The starting design was an antibody Fv set against a cation efflux protein cytoplasmic domain-containing protein from the TACK group.

Target sequence: MIKVLESTLASVDGVKGIHNLRIRQAGKKIFADVHLEVDRKLTVKEAHSICDEAERRLKQKLSNVDIVIHIEPEGEEQSQYV

Starting design: VH: EVQLVESGAEVVKPGASVKMSCKASGYTFTDYAMHWIKQTPGQGLEWIGAIMIEFGRASYTQKFKVKATLTSDKSSSTAYMQLSSLTSEDSAVYFCARIGPGDIPALAYWGQGTSVTVSS VL: DIVMTQSPASLTVSLGQRATISCRASKSLLSGTLNWLHWYQQRPGQPPKLLIYLASTLHSGVPARFNGSGSGTDFTLNIHPVEEEDAATYYCQHTRYSPDTFGSGTKLEIK

Predicted complex (target, then binder):
Amino acid sequence: MIKVLESTLASVDGVKGIHNLRIRQAGKKIFADVHLEVDRKLTVKEAHSICDEAERRLKQKLSNVDIVIHIEPEGEEQSQYV
Amino acid sequence: EVQLVESGAEVVKPGASVKMSCKASGYTFTDYAMHWIKQTPGQGLEWIGAIMIEFGRASYTQKFKVKATLTSDKSSSTAYMQLSSLTSEDSAVYFCARIGPGDIPALAYWGQGTSVTVSS
Amino acid sequence: DIVMTQSPASLTVSLGQRATISCRASKSLLSGTLNWLHWYQQRPGQPPKLLIYLASTLHSGVPARFNGSGSGTDFTLNIHPVEEEDAATYYCQHTRYSPDTFGSGTKLEIK
Repeated sequence: MIKVLESTLASVDGVKGIHNLRIRQAGKKIFADVHLEVDRKLTVKEAHSICDEAERRLKQKLSNVDIVIHIEPEGEEQSQYV
Repeated sequence: EVQLVESGAEVVKPGASVKMSCKASGYTFTDYAMHWIKQTPGQGLEWIGAIMIEFGRASYTQKFKVKATLTSDKSSSTAYMQLSSLTSEDSAVYFCARIGPGDIPALAYWGQGTSVTVSS
Repeated sequence: DIVMTQSPASLTVSLGQRATISCRASKSLLSGTLNWLHWYQQRPGQPPKLLIYLASTLHSGVPARFNGSGSGTDFTLNIHPVEEEDAATYYCQHTRYSPDTFGSGTKLEIK
């Protein structure tokens, strides 16, 4: 499950790394949390577009899901982007 | 079926510019970035950069940031690369490429290549 | 930039034998469970063709005699049994960090 979902997210243009993907189910509801590493020079609009596409692809794989995506610059020691 | 068809070979003079094209078909052009790769004899493959078609945003390696300009035309589903201030070091074959469908984060589709020769 | 070191630069293998190509990255390509390392084949006069993505997954239509393995910084492409059509140059590529970079290539000849 985790590897398949990571591969799905990897196919989103602009994603350079993926970590801490967590899936939890509570009743009918699924909760997903993931960190996506992207180019540190992306604008807020471009980063948001990557998040929207990632969310869309996760929702195709997981019905009835709440998703939290954390965008990070590539290189885990820098967690903000421009 | 996905196809990437590149423009024909170019023979150009030093100092000039050249603009090559990559026409995409068989998919929604704005859904994927277009990647560009340089191949020189004996040097192998170099990634130049990519353009996110939806936003028109190009990113480049530092080596090509001044040399290359990536653009696109959504209405014709065509990506372009312009090389400026040509020297003999720019003589190469240039490929456009796109990642694969679904869960494939690697370059599954390639154009046939555009040969550029910078003659002295 | 991540340096991708391929070895050997060339090799000659008898038909039906095993070809082993190594690719080493200057920094780990692992993120989560994925290794962001891909293998391409290029026959003379043709564009590169994707063989293996994410270190070990065969692309559609690639024969099972191709096998990718490794993790982190050390990766291997194996071809067994080698066939005449495998004469080509093989490239590894990482996509883990900007910029994407390719290995220098390994030329395989069949004798």

The prefixes H: and L: mark the binder's heavy and light chains, and unprefixed residues belong to the target. Numbering runs sequentially along each chain. All structures and binding effects were computed with a model, and none was measured.

The light chain lay against the target's first helix, around Glu6 to Ala10, and the strand from Lys16 to Ile18, with CDR-L3 reaching Glu37 and Glu74. On the heavy chain, CDR-H3 also met the first helix, CDR-H1 touched the loop residue Asp13, and CDR-H2 faced the helix bearing Glu46. Each candidate was built on the best design so far, called the reference, and its swaps were kept only if it came out ahead.

The binder bearing H:Asp31→Thr + H:Pro105→Tyr + L:Ser31→Arg + L:Ser98→Ala was predicted to stick to the target far worse than the reference. L:Ser31 had hydrogen-bonded to the Ile18 backbone and L:Ser98 to Glu74, while H:Pro105 rested on Ala10 and H:Asp31 grazed Asp13. The candidate had no reliable placement on the target. Losing the serine hydroxyls may have mattered, but no swap could be blamed individually.

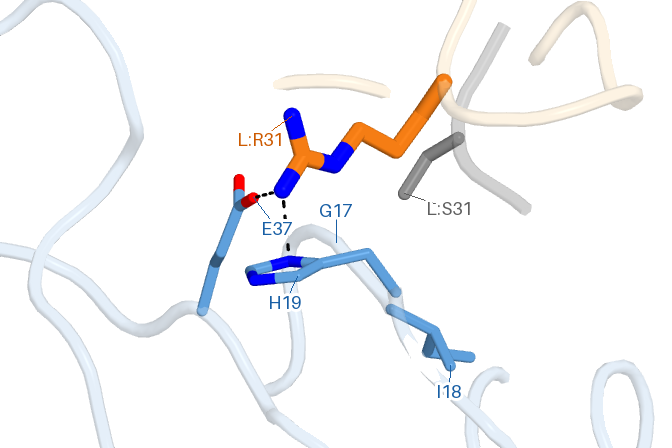
L:Ser31→Arg near Gly17, Ile18, His19 and Glu37, with the old side chain gray, the new one orange and target residues blue. Throughout, dashed lines are the polar contacts of just the one model drawn; the text counts only contacts that most of the models share.

For H:Tyr32→Phe + H:Ile104→Leu + L:Thr33→Ile + L:Ser98→Gly, the forecast was a far looser binder. The heavy-chain positions had made only glancing contact, whereas L:Thr33 had hydrogen-bonded to Glu6 and L:Ser98 to Glu74. No dependable pose emerged. Neither isoleucine nor glycine has a hydroxyl to offer a carboxylate, a possible but unisolated cause.

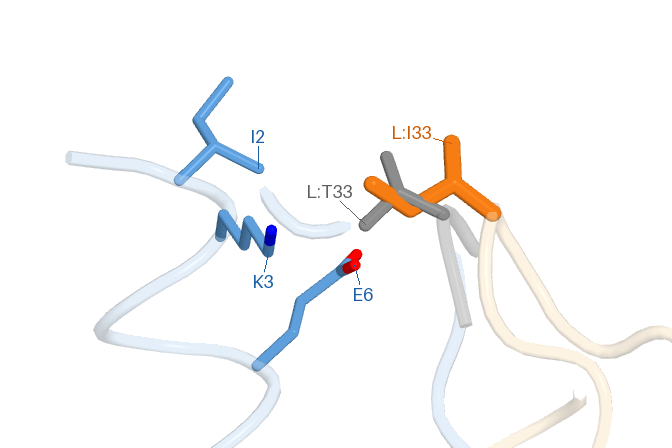
L:Thr33→Ile beside Ile2, Lys3 and Glu6.

The predicted affinity of H:Asp103→Pro + L:Ser31→Glu + L:Leu34→Ile + L:Asp100→Glu came out far behind. H:Asp103 had hydrogen-bonded to Thr8 and formed a salt bridge with Lys61, neither of which a proline side chain can do. L:Ser31 had bonded to Ile18, L:Leu34 had leaned on Lys3 and Glu6, and L:Asp100 had paired with Lys16. With the new arrangement uncertain, these possible losses could not be separated.

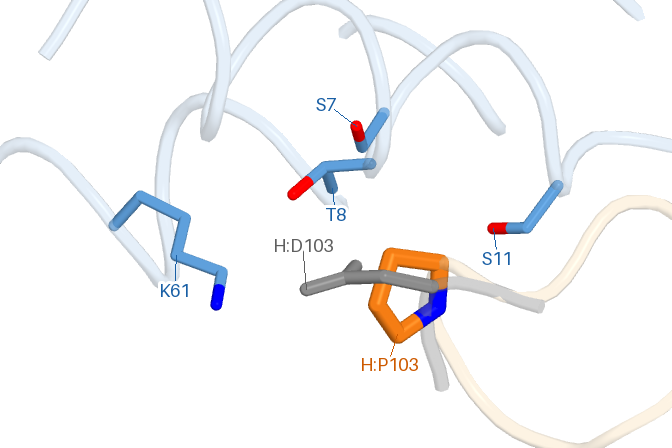
H:Asp103→Pro overlaid on the reference pose, with Ser7, Thr8, Ser11 and Lys61.

A look at L:Arg96→Leu showed greatly impaired binding in the model. This CDR-L3 arginine had formed a salt bridge with Glu37 and a hydrogen bond to the Lys16 backbone. Leucine can supply neither, and the complex could no longer be placed with confidence. The lone swap suggested that these polar links anchored the light chain to the target's strands.

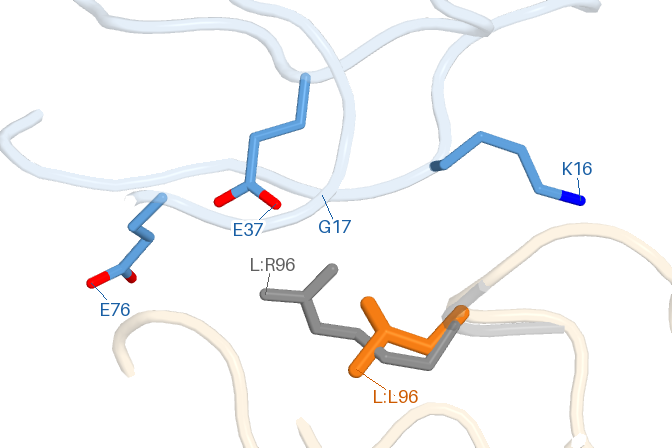
L:Arg96→Leu overlaid on the reference pose, with Lys16, Gly17, Glu37 and Glu76.

With H:Asp103→Tyr + H:Pro105→Asn + L:Trp36→Thr + L:Ser98→Arg in place, the binder was expected to hold the target far more loosely. The framework residue L:Trp36 had covered Ala10 and the stretch from Val15 to Ile18, where the small threonine made no lasting contact. Both CDR-H3 replacements only skimmed the target. L:Arg98 gained a salt bridge with Asp39 but sat close to the like-charged Lys16, and L:Arg96 lost its bond to the Lys16 backbone. The new ion pair apparently could not offset these combined losses.

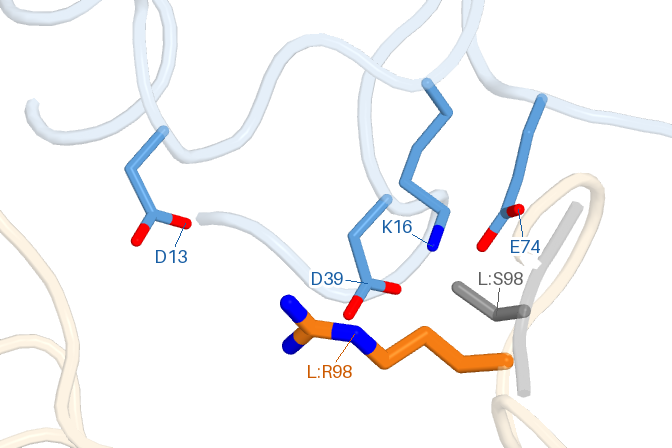
L:Ser98→Arg among Asp13, Lys16, Asp39 and Glu74.

The candidate bearing H:Gly102→Asp was predicted to stick less well than the reference. The backbone of this CDR-H3 glycine had hydrogen-bonded to Ser11. Aspartate only brushed Ser11, Arg57 and Gln60, and neighbouring H:Asp103 stopped packing on Thr8. Having no side chain, glycine probably let the loop approach the helix more closely.

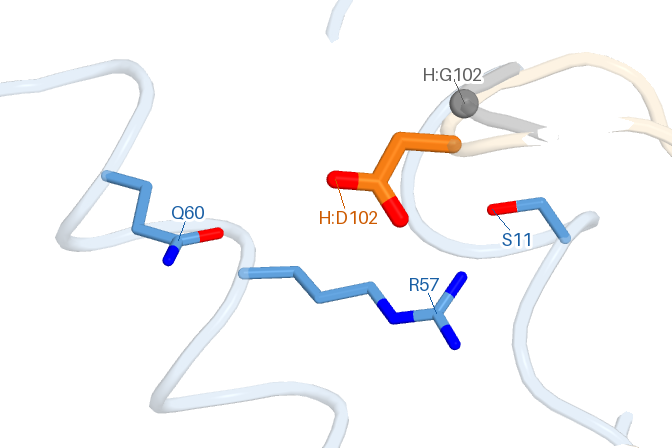
H:Gly102→Asp near Ser11, Arg57 and Gln60.

L:Leu34→Lys gave a binder computed to be far looser. The leucine, in CDR-L1, had lain against Lys3 and Glu6, and the lysine variant yielded no trustworthy pose. Charged residues also have hydrocarbon stems, which a leucine can cover. Lysine may have fitted that surface poorly or been repelled by Lys3.

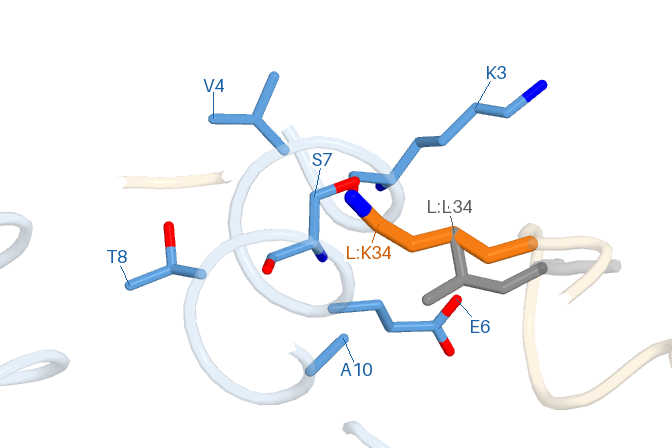
L:Leu34→Lys overlaid on the reference pose, with Lys3, Glu6, Ser7 and Ala10.

The modelled affinity of H:Met52→Tyr came out ahead. Methionine at this CDR-H2 position had made no stable contact. Tyrosine packed on Asp13, Gly14, Asp39 and Leu42 and hydrogen-bonded to Asp39. Nearby, H:Phe55 reached Ile50 and H:Ser59 bonded to Asp39, although H:Arg57 lost its bond to the Lys41 backbone. A ring with a polar tip seemed to fill unused space on a partly greasy, partly polar surface. This candidate became the reference.

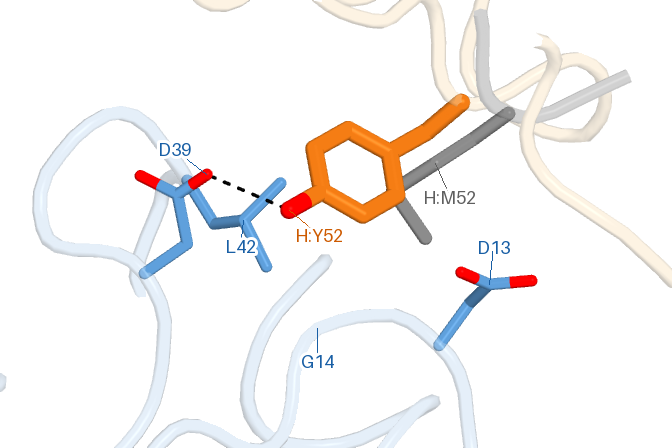
H:Met52→Tyr among Asp13, Gly14, Asp39 and Leu42.

Examined next, H:Arg57→Ile was predicted to impair binding severely. The arginine, also in CDR-H2, had packed on Glu46 and formed a salt bridge with it. The isoleucine variant had no well-defined position on the target. A short, uncharged side chain presumably could not replace the long reach to that acid.

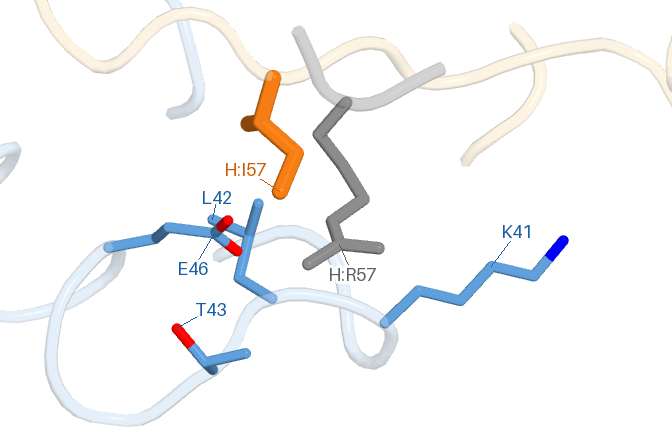
H:Arg57→Ile near Lys41, Leu42, Thr43 and Glu46.

Once L:Leu54→Phe was introduced, the binder was expected to bind more tightly. In the current reference this CDR-L2 leucine only grazed Ser7. Phenylalanine packed on both Ser7 and Ala10, and the H:Asp103 backbone gained a hydrogen bond to Ser11. Small side chains leave a helix face open, which probably suited the broad ring. The swap was carried forward with H:Tyr52.

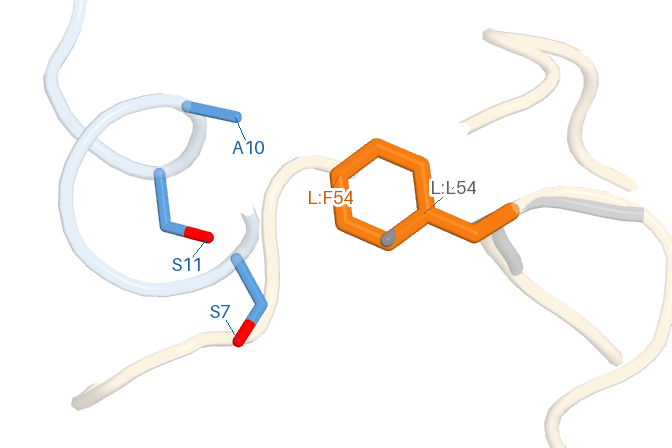
L:Leu54→Phe beside Ser7, Ala10 and Ser11.

The binder bearing H:Ile99→Lys was predicted to stick about as well as the reference. Both residues packed on Asp13 from CDR-H3, and the lysine formed no salt bridge despite its charge. H:Gly102 gained a backbone bond to Ser11, while H:Tyr52 lost packing on Asp39 and Leu42, and H:Phe55 on Ile50. Gains and losses may have cancelled, and isoleucine stayed.

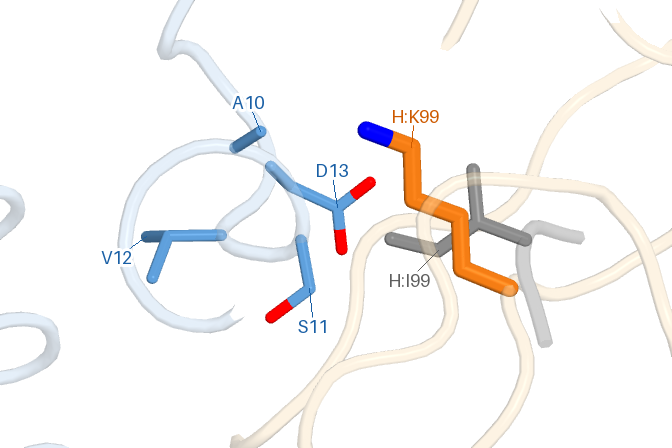
H:Ile99→Lys near Ala10, Ser11, Val12 and Asp13.

For H:Ala33→Arg, the calculation pointed to a looser binder. In CDR-H1, arginine kept alanine's packing and backbone hydrogen bond with Asp13 and added a salt bridge. H:Tyr52, however, gave up its contacts with Asp13 and Gly14 and its bond to Asp39, and packed on Glu46 instead. The contacts did not clearly explain the decline, but they showed that an added salt bridge need not improve a prediction.

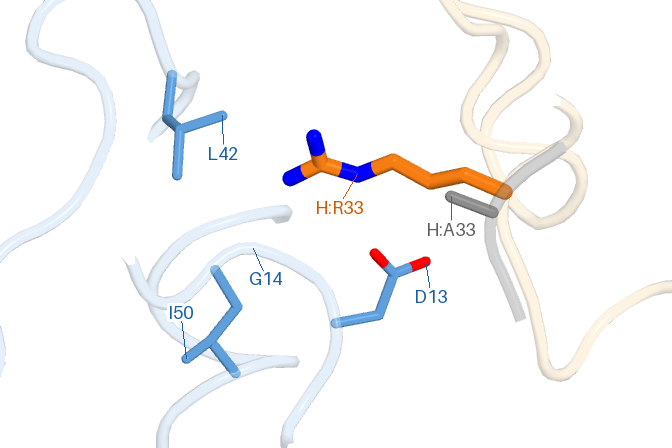
H:Ala33→Arg among Asp13, Gly14, Leu42 and Ile50.

The computed affinity of H:Tyr32→His came out roughly even. This CDR-H1 tyrosine had lightly touched Asp13 and the target's Arg57. Histidine hydrogen-bonded to Asp13, but H:His35 lost its own bond to that residue. One partner had apparently just replaced another, and the swap was not kept.

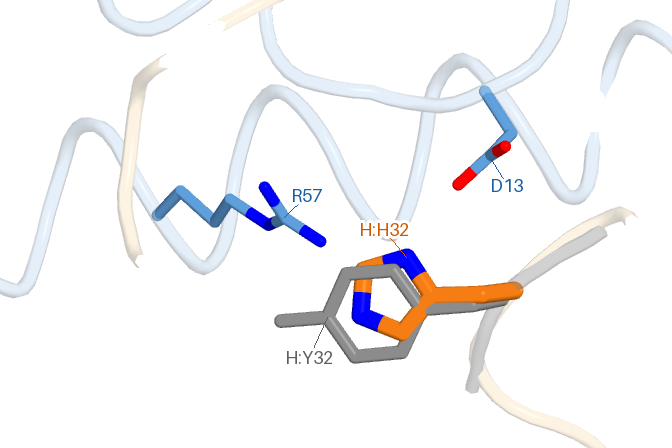
H:Tyr32→His near the target's Asp13 and Arg57.

A look at L:Arg96→Tyr revealed a steep drop in predicted binding. Tyrosine is large and can donate a hydrogen bond, yet no credible pose replaced the one in which arginine had held Glu37 and the Lys16 backbone. Together with the leucine result, this suggested a need for arginine's charge and geometry, which bulk alone could not meet.

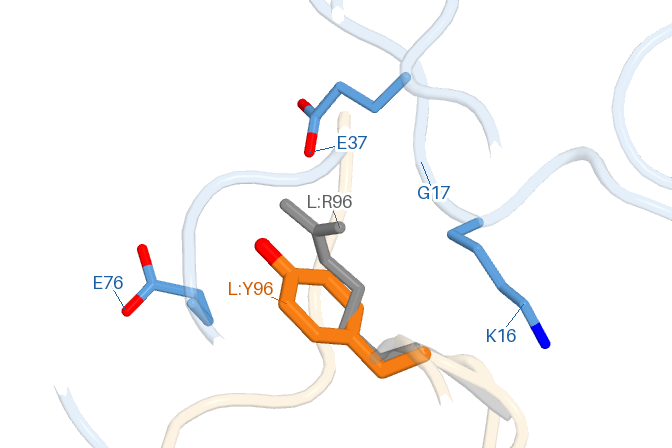
L:Arg96→Tyr overlaid on the reference pose, with Lys16, Gly17, Glu37 and Glu76.

With H:Ile99→Thr in place, the binder was modelled to bind more loosely. Threonine traded packing on Asp13 for a hydrogen bond to it, and H:Asp103 lost its backbone bond to Ser11. Since isoleucine and lysine had both packed here and fared alike, covering Asp13 with a larger side chain seemed more useful than offering it a hydroxyl.

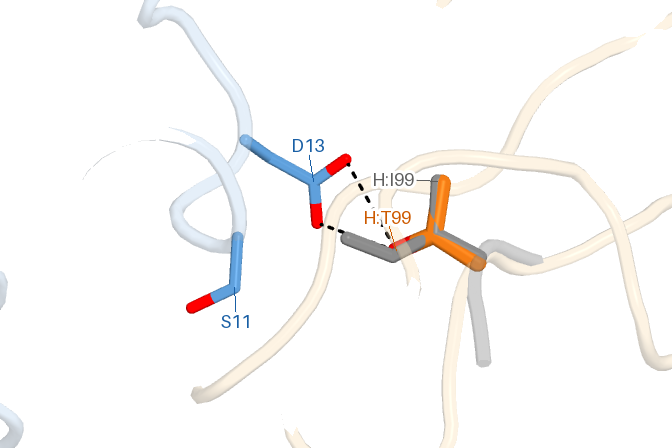
H:Ile99→Thr beside Ser11 and Asp13.

The candidate bearing L:Thr33→Ser was predicted to stick about as well as the reference. Serine preserved the side-chain and backbone hydrogen bonds to Glu6, and packed on Lys3 where threonine had packed on Glu6. The methyl group therefore looked dispensable as long as the hydroxyl remained. The reference kept its threonine.

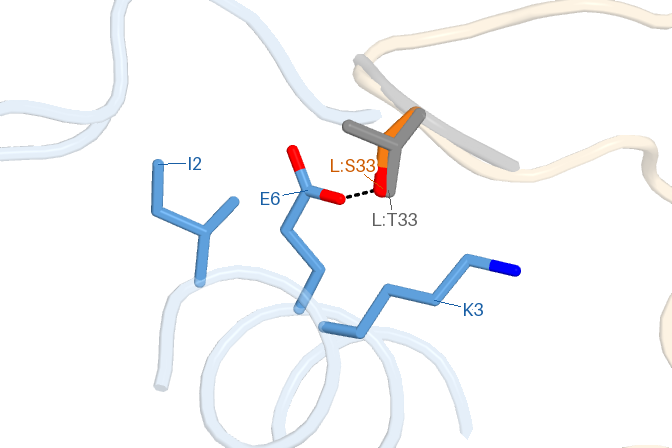
L:Thr33→Ser beside Ile2, Lys3 and Glu6.

H:Ala33→Phe + H:Ile99→Lys + H:Pro101→Glu + L:Trp36→Phe gave a binder computed to be tighter. H:Phe33 packed on Asp13 without alanine's backbone bond, and H:Lys99 this time formed a salt bridge with Asp13. H:Glu101 just reached the target's Arg57, where proline had made no steady contact. L:Phe36 still covered Ala10, Lys16 and Gly17, though no longer Val15 or Ile18. H:Tyr52 shifted from Asp13, Gly14 and Asp39 toward Glu46 and Ile50. The lysine had been neutral alone and the other swaps were never isolated, so the gain belonged to the set, which was kept whole.

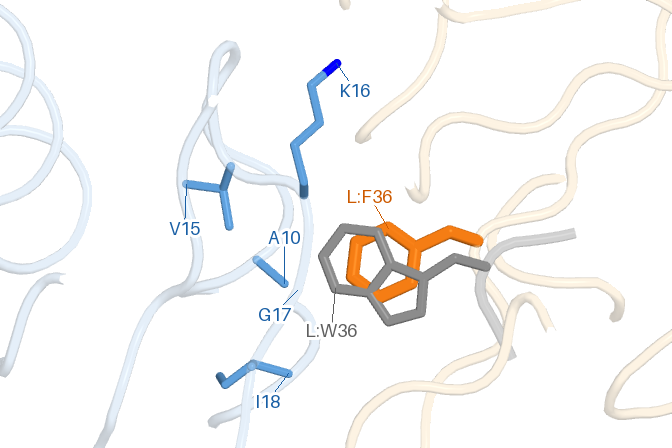
L:Trp36→Phe against Ala10, Val15, Lys16, Gly17 and Ile18.

That candidate was the best overall, combining its own swaps with H:Met52→Tyr and L:Leu54→Phe. It had a confidently modelled interface and was predicted to bind far better than the start.

Final design: VH: EVQLVESGAEVVKPGASVKMSCKASGYTFTDYFMHWIKQTPGQGLEWIGAIYIEFGRASYTQKFKVKATLTSDKSSSTAYMQLSSLTSEDSAVYFCARKGEGDIPALAYWGQGTSVTVSS VL: DIVMTQSPASLTVSLGQRATISCRASKSLLSGTLNFLHWYQQRPGQPPKLLIYFASTLHSGVPARFNGSGSGTDFTLNIHPVEEEDAATYYCQHTRYSPDTFGSGTKLEIK

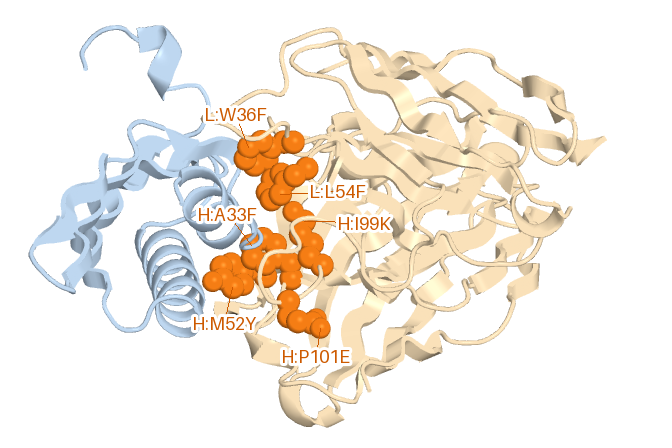
The final complex, with the target pale blue, the binder pale orange and side chains that differ from the start as orange spheres.

The predictions favored arginines at L:96 and H:57, paired with Glu37 and Glu46, and a leucine at L:34 against the first helix. They favored aromatic rings where there was surface to cover: L:Phe54 over Ser7 and Ala10, and H:Tyr52, which ended up on Glu46 and Ile50 with a hydrogen bond to Ser49. Both better-scoring options at L:36, tryptophan and phenylalanine, were also aromatic, though that position was never changed alone. Glu6 was served by a small hydroxyl side chain at L:33, Ser11 by glycine at H:102, and Asp13 by a side chain at H:99 large enough to pack, with lysine ahead only as part of the final set.

The changes to avoid, on these predictions, were uncharged replacements for either arginine, lysine at L:34, aspartate at H:102, threonine at H:99 and arginine at H:33. A new salt bridge or hydrogen bond was no guarantee of a gain, particularly around Asp13, where neighbouring contacts often gave way.